# Mutating a minibinder against a ribonuclease P protein

The binder covered the exposed edge of a β-sheet, part of the sheet's face and the flanking helices, a surface where hydrophobic patches lie among many arginines and lysines. It belongs to the ribonuclease P protein component of an unclassified Armatimonadota bacterium.

Target sequence: MLPSASRLKHKSGFAAVYAKGRSCATDLVVVYASRNRTSITRIGFSVSRKVGRAVERNRTKRVLREAMRRMLAELAGGYDLVVIARPPAANASFSDIRASLRTLLRRSGVLKGGRDS

Starting binder: DYEELLELLVEFAREQGEPELAELIAEELSEMDFEFEVQEGEPTEEDIEQFFGAMFNFYKDQLKEQ

Predicted starting complex, target first:
Amino acid sequence: MLPSASRLKHKSGFAAVYAKGRSCATDLVVVYASRNRTSITRIGFSVSRKVGRAVERNRTKRVLREAMRRMLAELAGGYDLVVIARPPAANASFSDIRASLRTLLRRSGVLKGGRDS
Amino acid sequence: DYEELLELLVEFAREQGEPELAELIAEELSEMDFEFEVQEGEPTEEDIEQFFGAMFNFYKDQLKEQ
């Protein structure tokens, strides 16, 4: 069991997330975006057991992370992003996942410029 | 590391009077695999903690918007 002080610190951290976010989805992925109090965008990647077995989940998670890494320079700072694979993502190409992510990031207002022009 | 933070998140949900959310978190998130990225540098424990806070809010919104 963690010491009481550590448990309180973590719970205070959870409570410190004060901005309500919004989510959007394609058939492949979900993106939840909320403002944070820093100038740096943070990204968490999550893959449920419904996506498949451990090997398939790990591959899917790595694909999500790589697609987002390639877009880091295009992201506005100051967001917390939760990126979640939906079951069809396990069988999707990198290109399809990247396109879905870009669409959702644009829709969420996280991309710099927001549009291609 | 994630397992302990997840357990604390479940407790936090119960303390906030959200027993349905606590059950959702315990069931869905305990079976998930996570990775993290930050725009600059490497993710810290605080970054991961804040990610779990964002997950909490996401699932809370999902339950309330049904």
């Amino acid at each position: 069991m963690l010491p009481s002080a550590s448990r309180l610190k973590h719970k205070s951290g959870f409570a410190a997330v004060y901005a309500k976010g919004r989510s959007c989805a394609t058939d492949l992925v979900v993106v939840y975006a909320s403002r944070n109090r820093t100038s740096i965008t943070r990204i968490g990647f999550s893959v449920s057991r419904k996506v498949g077995r451990a090997v398939e989940r790990n591959r899917t998670k790595r694909v999500l992370r790589e697609a987002m890494r390639r877009m880091l320079a295009e992201l506005a700072g100051g967001y917390d992003l939760v990126v979640i694979a939906r079951p069809p993502a396990a069988n999707a190409s990198f290109s399809d996942i990247r396109a879905s992510l870009r669409t959702l990031l644009r829709r969420s207002g996280v991309l710099k410029g927001g549009r291609d022009s | 590391d994630y397992e302990e933070l997840l357990e604390l998140l479940v407790e936090f949900a119960r303390e906030q009077g959200e027993p349905e959310l606590a059950e959702l978190i315990a069931e869905e998130l305990s079976e998930m695999d996570f990775e993290f990225e930050v725009q600059e540098g490497e993710p810290t424990e605080e970054d991961i903690e804040q990610f779990f806070g964002a997950m909490f809010n996401f699932y809370k919104d999902q339950l309330k918007e049904q």

The binder had three helices and one strand. The strand paired with the target's edge strand, Arg42 to Val47, while helix 3 lay across the sheet and helix 1 rested against the target's N-terminal region.

Nothing was tested at the bench: all structures and effects on binding are computed. Each trial was compared with the baseline, the best design up to that point.

## Trial 1: F12E and K60R

F12E with K60R made the modelled interaction much stronger. In binder helix 1, Phe12 had packed against the target's Lys11, Phe14 and Ala15, whereas Glu12 hydrogen-bonded to its Tyr18. Arg60, in helix 3, grazed target Val17 and Ala19, where lysine had made no steady contact. A carboxylate plausibly suits this basic surface, although helix 1 lost several other contacts and neither mutation was isolated. Both entered the baseline.

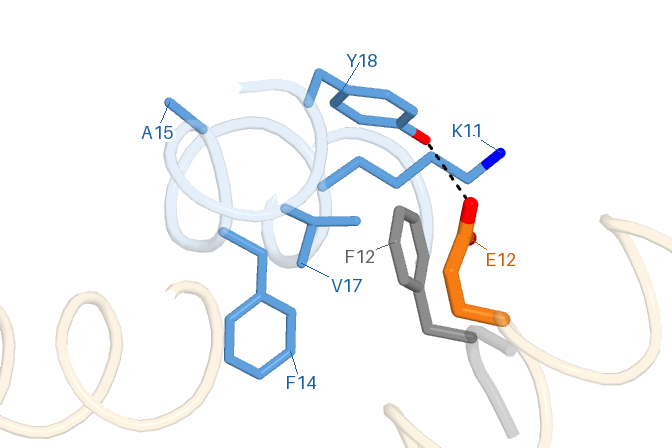
F12E near target Lys11, Phe14 and Tyr18, with the old side chain gray, the new one orange and target residues blue. Dashes in these pictures mark polar contacts in a single prediction; the text follows the consensus of the predictions, so the two can differ.

## Trial 2: L8I, F58M and Q62L

L8I, F58M and Q62L were predicted to be strongly deleterious. Binder position 8, in helix 1, lost its packing on target His10 and Phe14. In helix 3, Met58 kept the target's Tyr32 and Ile84 and gained Val82, but gave up Ser23 and Val30; Leu62 only brushed the surface. The binder shifted and lost a strand-pairing hydrogen bond. A flat ring may seat helix 3 better than flexible methionine.

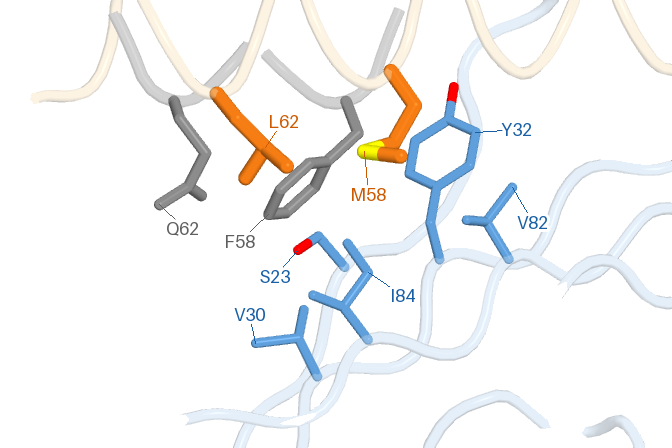
F58M and Q62L with target Ser23, Val30, Tyr32, Val82 and Ile84.

## Trial 3: E35D and E37L

E35D and E37L, both in the binder's strand, were expected to enhance affinity. Asp35 retained the salt bridge to target Arg65 and now packed on Lys61. Leu37 surrendered salt bridges to the target's Arg65 and Arg69 but added Met68 to its packing on Ile43, Phe45, Arg69 and Leu72. That largely hydrophobic site probably suits leucine better than a charge. Backbone pairing survived at both positions, and the pair was carried forward.

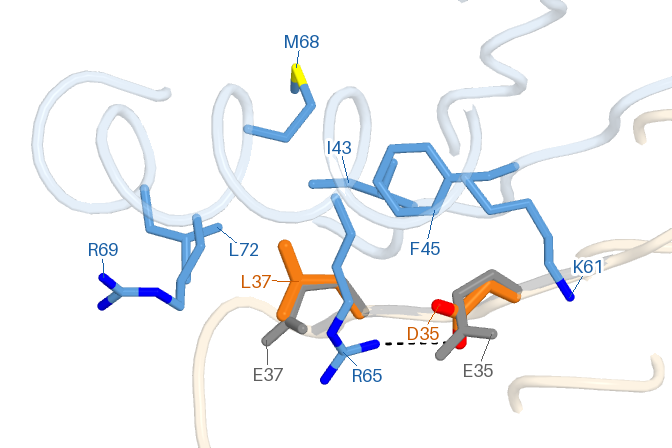
E37L and E35D among target Ile43, Phe45, Arg65, Met68 and Leu72.

## Trial 4: E40I and F56H

E40I with F56H proved far inferior by the score. Binder Glu40, in the loop after the strand, had packed on target Ile40, and Phe56 of helix 3 on target Val17. The variant could not be placed reliably, so its contacts are unknown. Polar histidine may be a poorer partner for valine.

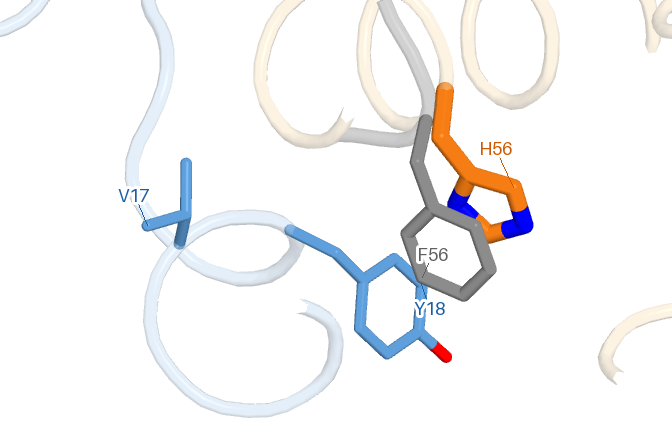
F56H beside target Val17 and Tyr18.

## Trial 5: F34W, E45R and Q50G

The modelled interaction weakened with F34W, E45R and Q50G. Binder Trp34 packed on target Ser46 as phenylalanine had, and position 45 remained out of contact. Gln50, in helix 3, had hydrogen-bonded to the backbone of target Ser12 and packed on Arg42; glycine lost the bond and most of that packing. Glycine also tends to destabilize helices, which may have contributed.

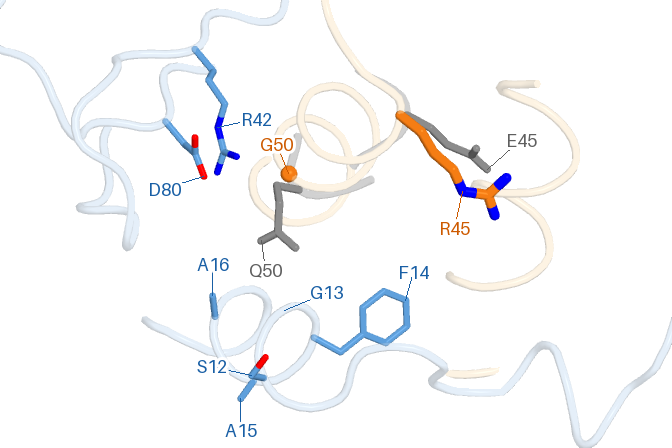
Q50G and E45R with target Ser12, Arg42 and Asp80.

## Trial 6: F36Y and V38Q

F36Y and V38Q were predicted to be very harmful. In the binder's strand, Phe36 had made a backbone hydrogen bond to target Arg65, and Val38 had packed on target Arg42. No trustworthy complex emerged. Both mutations added polarity to the pairing strand, and one removed a strand-favoring β-branched residue, but these are only possible causes.

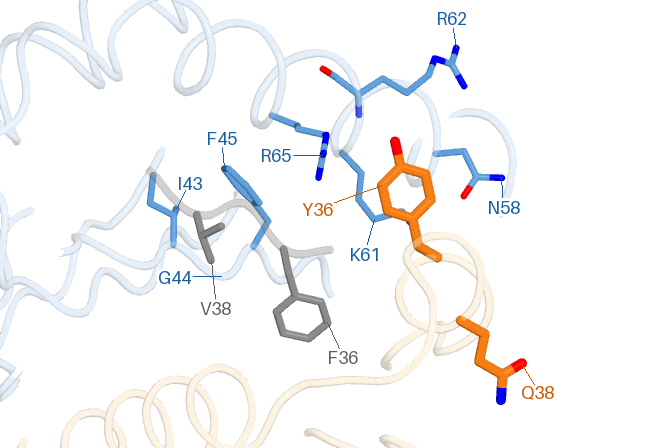
F36Y and V38Q laid onto the baseline pose, near target Ile43, Gly44, Phe45 and Arg65.

## Trial 7: L9R and M32F

L9R with M32F was expected to reduce affinity sharply. Binder Leu9, in helix 1, had packed on target Phe14, and Met32, just before the strand, on target Val47 and Ser48. Neither replacement held a steady contact. The binder moved, gaining polar contacts around helix 2 but losing helix 3 packing on target Val17. Both original side chains may have helped set its position.

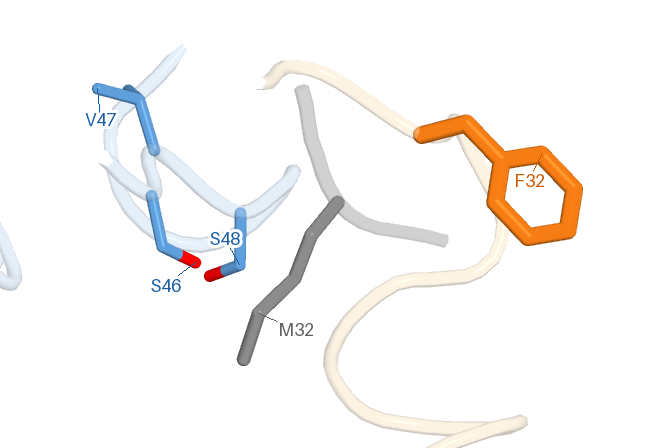
M32F beside target Ser46, Val47 and Ser48.

## Trial 8: L8F and R60I

L8F and R60I left the modelled interaction much weaker. Binder Phe8 packed on the target's Leu8 and Lys9, giving up Phe14. Binder Arg60 had by now been hydrogen-bonding to the backbone of target Val17, which isoleucine's side chain cannot do. Binder Phe56 and Asn57 also lost Val17, suggesting that arginine helps secure this part of helix 3.

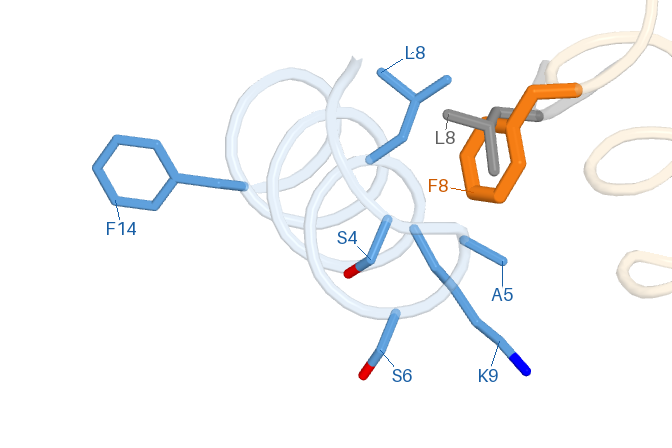
L8F with target Leu8, Lys9 and Phe14.

## Trial 9: E12Q and F36W

E12Q with F36W was predicted to be deleterious. Binder Glu12 had packed on target Val17 and hydrogen-bonded to Tyr18, but glutamine merely skimmed the tyrosine. Trp36 preserved the backbone bond to target Arg65. The visible loss was thus at position 12, where a charged acceptor probably holds the hydroxyl better than an amide.

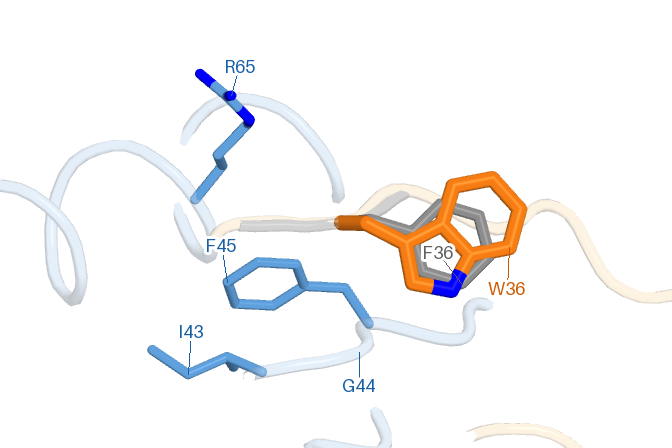
F36W near target Ile43, Gly44, Phe45 and Arg65.

## Trial 10: L5F, D35W and M55Y

By the score, L5F, D35W and M55Y were inferior. Binder position 5 stayed out of contact, and Tyr55 in helix 3 added a hydrogen bond to target Ser46. Trp35 spread over the target's Phe45 to Val47, Lys61, Leu64 and Arg65, but forfeited the Arg65 salt bridge. Hydrogen bonds from binder Phe36 and Arg60 also disappeared. The extra packing apparently did not repay these polar losses.

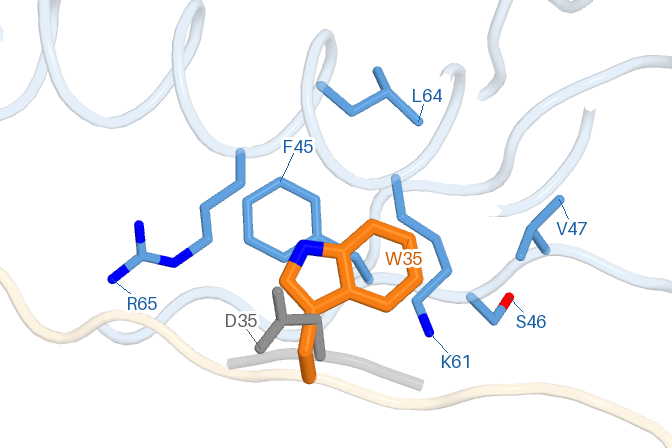
D35W against target Phe45, Val47, Lys61, Leu64 and Arg65.

## Trial 11: E31D, D33N and E49G

A large drop in predicted affinity followed E31D, D33N and E49G. The shorter Asp31, in binder helix 2, still touched target Arg49 but lost the salt bridge. Asn33 kept the strand pairing but traded a salt bridge with target Arg57 for a hydrogen bond to Asn58. Position 49 of the binder remained marginal, while helix 3 lost contacts with target Val17. The two broken ion pairs are a likely part of the cost.

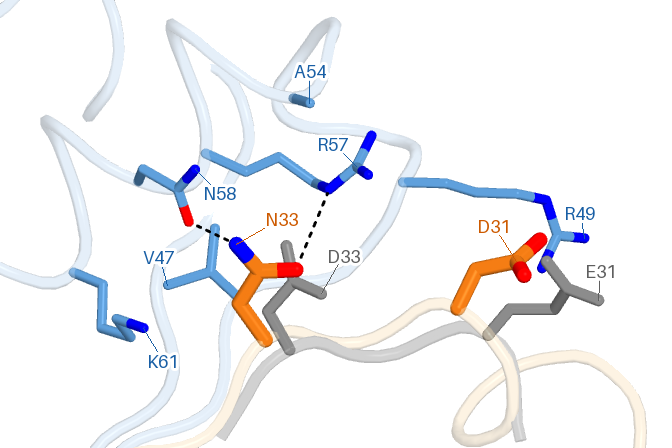
D33N and E31D with target Val47, Arg49, Arg57 and Asn58.

## Trial 12: L5F and Q50E

L5F with Q50E was predicted to be highly harmful. Binder Phe5 scarcely reached the target. Glu50 gained a salt bridge to target Arg37, but lost glutamine's hydrogen bond to the Ser12 backbone and sat near target Asp80. Repulsion from that aspartate may explain why an extra acid failed to help on a basic protein.

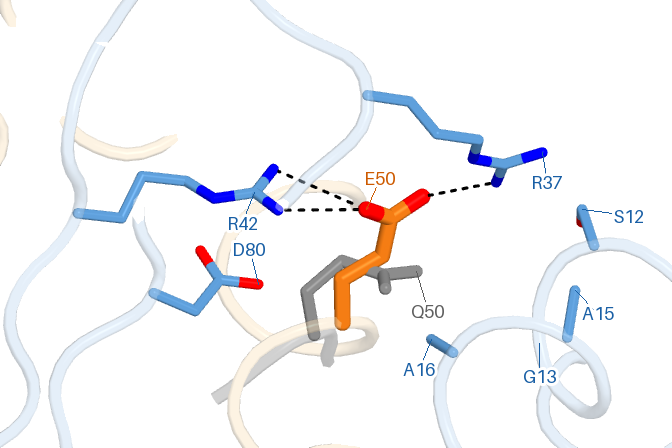
Q50E among target Ser12, Arg37, Arg42 and Asp80.

## Trial 13: E31D and M32Q

E31D and M32Q weakened the modelled interaction. Binder Asp31 lost its contact with target Arg49 entirely. Gln32 made a backbone hydrogen bond to target Lys61 in place of methionine's packing on Val47 and Ser48. As in trial 11, aspartate seemed too short to maintain the salt bridge.

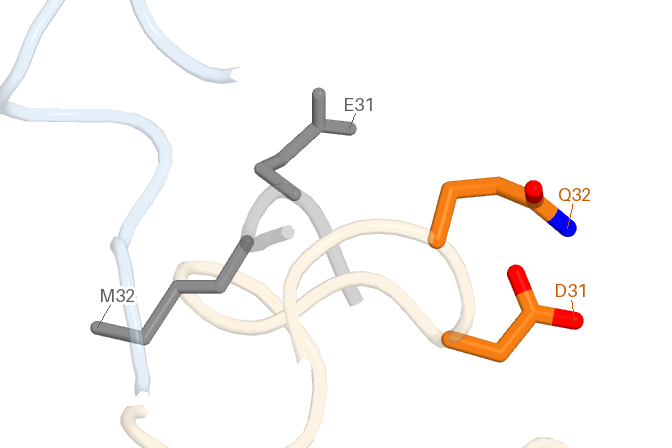
M32Q and E31D with the old binder laid onto the new pose and no target residue close enough to draw.

## Trial 14: M32L and D33F

M32L with D33F was far inferior by the score. Binder Met32 had packed on target Val47 and Ser48, while Asp33 had paired with the Val47 backbone and formed a salt bridge with Arg57. The variant's placement was too uncertain to interpret, though phenylalanine could not have supplied that ion pair.

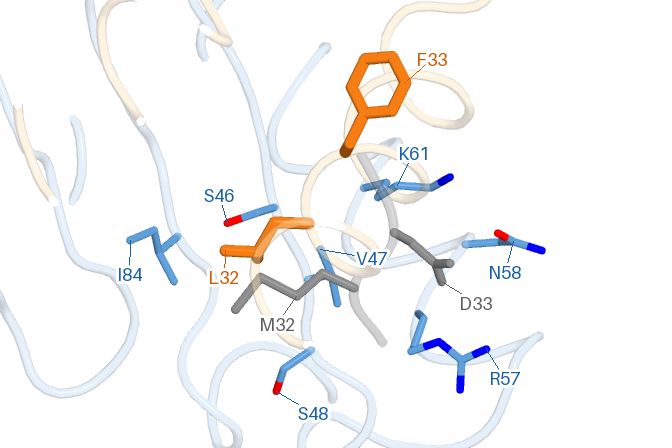
D33F and M32L laid onto the baseline pose, near target Val47, Ser48 and Arg57.

## Trial 15: E12P, D47E and F51L

E12P, D47E and F51L were expected to reduce affinity greatly. Proline, which disrupts helices, removed binder position 12's contacts with target Val17 and Tyr18. In helix 3, Glu47 still packed on target Arg42 but lost the salt bridge. Leu51 kept target Gly44 and exchanged Val82 for Arg42, Ile43 and Asp80. Any of these changes could have contributed.

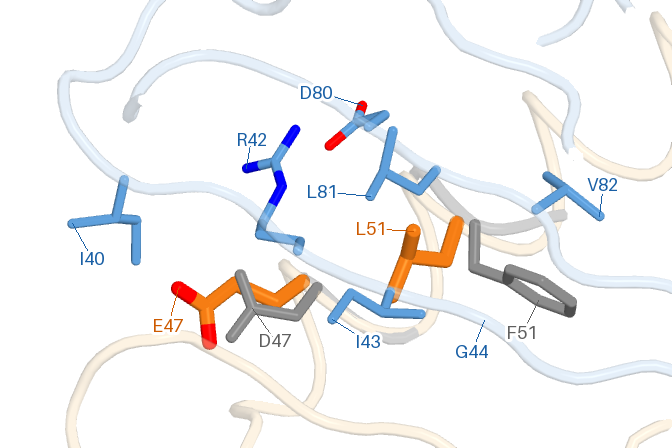
F51L and D47E near target Arg42, Gly44, Asp80 and Val82.

## Trial 16: E15V and F34M

E15V with F34M was predicted to be harmful. Val15, in binder helix 1, lost glutamate's faint contact with target Lys9. In the strand, Met34 gave up phenylalanine's packing on target Ser46 and only brushed Phe45 and Lys61. A ring may cover that serine better, since tryptophan had also kept the contact.

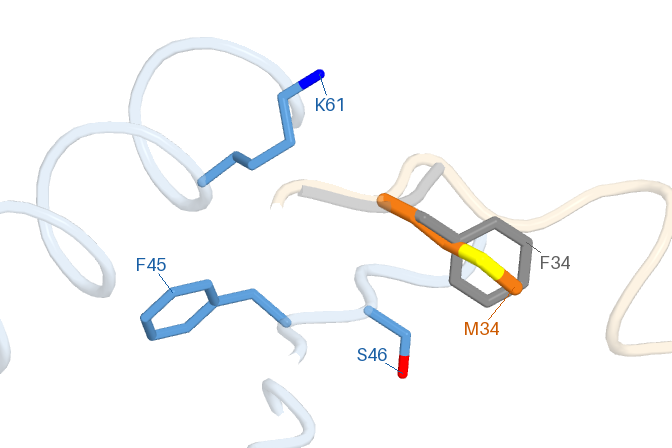
F34M beside target Phe45, Ser46 and Lys61.

## Trial 17: M32Q, D35M and D61L

The modelled interaction became much weaker with M32Q, D35M and D61L. These replaced the binder residues that packed on target Val47 and Ser48, formed a salt bridge with Arg65 and, from helix 3, hydrogen-bonded to Tyr32. No dependable binding mode remained. Since M32Q had still allowed one in trial 13, removing the two acids may have compounded the damage.

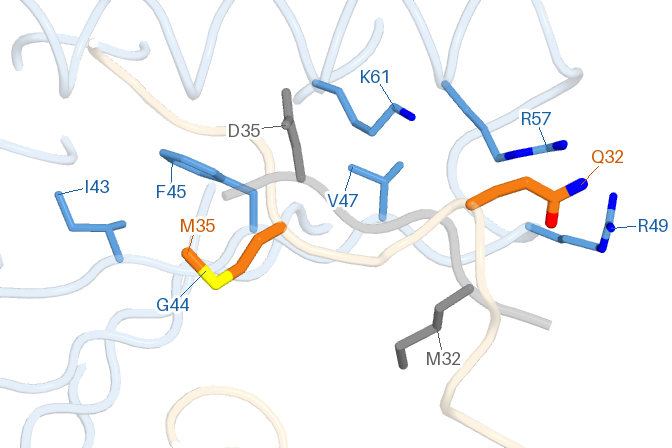
D35M and M32Q laid onto the baseline pose, near target Phe45, Val47 and Lys61.

## Trial 18: L5I, F51L and E65A

L5I, F51L and E65A were predicted to be beneficial and were kept. Binder positions 5 and 65 made no steady contact before or after. Leu51 again packed on the target's Arg42, Ile43, Gly44 and Asp80, and binder Phe36 and Met55 gained packing on Gly44. The smaller side chain may let the binder settle closer to the sheet, though indirect effects of the other two mutations remain possible. Trial 15's loss therefore more likely came from E12P or D47E.

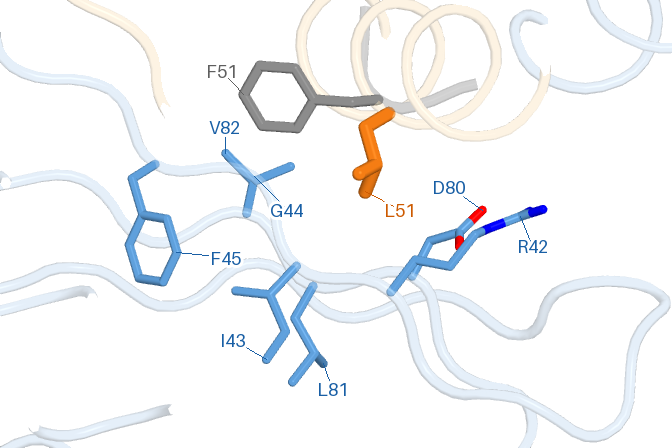
F51L with target Arg42, Ile43, Gly44, Asp80 and Val82.

## The final design

The best design came from trial 18 and carried L5I, F12E, E35D, E37L, F51L, K60R and E65A. Its interface was modelled with confidence, and its predicted binding was far stronger than the starting binder's.

Final binder: DYEEILELLVEEAREQGEPELAELIAEELSEMDFDFLVQEGEPTEEDIEQLFGAMFNFYRDQLKAQ

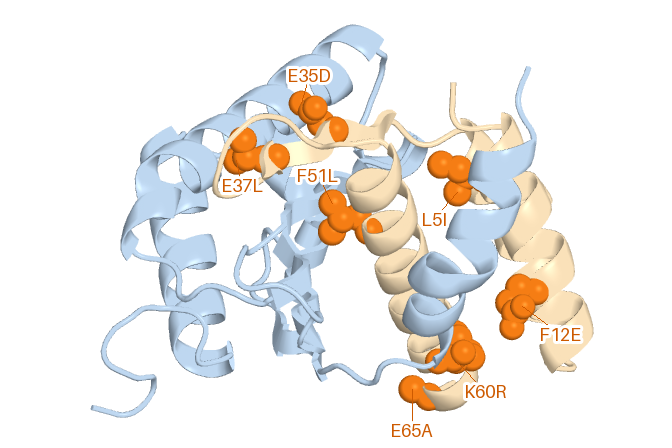
The final complex, with the target pale blue, the binder pale orange and side chains that differ from the start as orange spheres.

## What this target wants from a binder

With the caveat that mutations were always tested in groups, the predictions favor a strand whose backbone pairs with target Thr41, Ile43, Phe45 and Val47 through binder positions 39, 37, 35 and 33. Along it they favor precisely placed acids: binder Glu31, Asp33 and Asp35 facing target Arg49, Arg57 and Arg65. They also favor hydrophobic side chains, with Met32 on target Val47, Phe34 on Ser46, Phe36 on Gly44, Val38 on Arg42 and Leu37 in the site lined by Phe45, Met68 and Leu72.

In helix 3, the preferred binder residues were Asp47 and neutral Gln50 beside target Arg42, with Leu51, Met55 and Phe58 covering the sheet. The target's Val17 and Tyr18 were best served by binder Phe56 for packing and by Glu12 and Arg60 for hydrogen bonds.

The predictions argue against neutralizing the interface acids, shortening Glu31, lengthening Asp47, placing an acid near target Asp80, putting glycine or proline in the helices, and trading a salt bridge for bulk alone.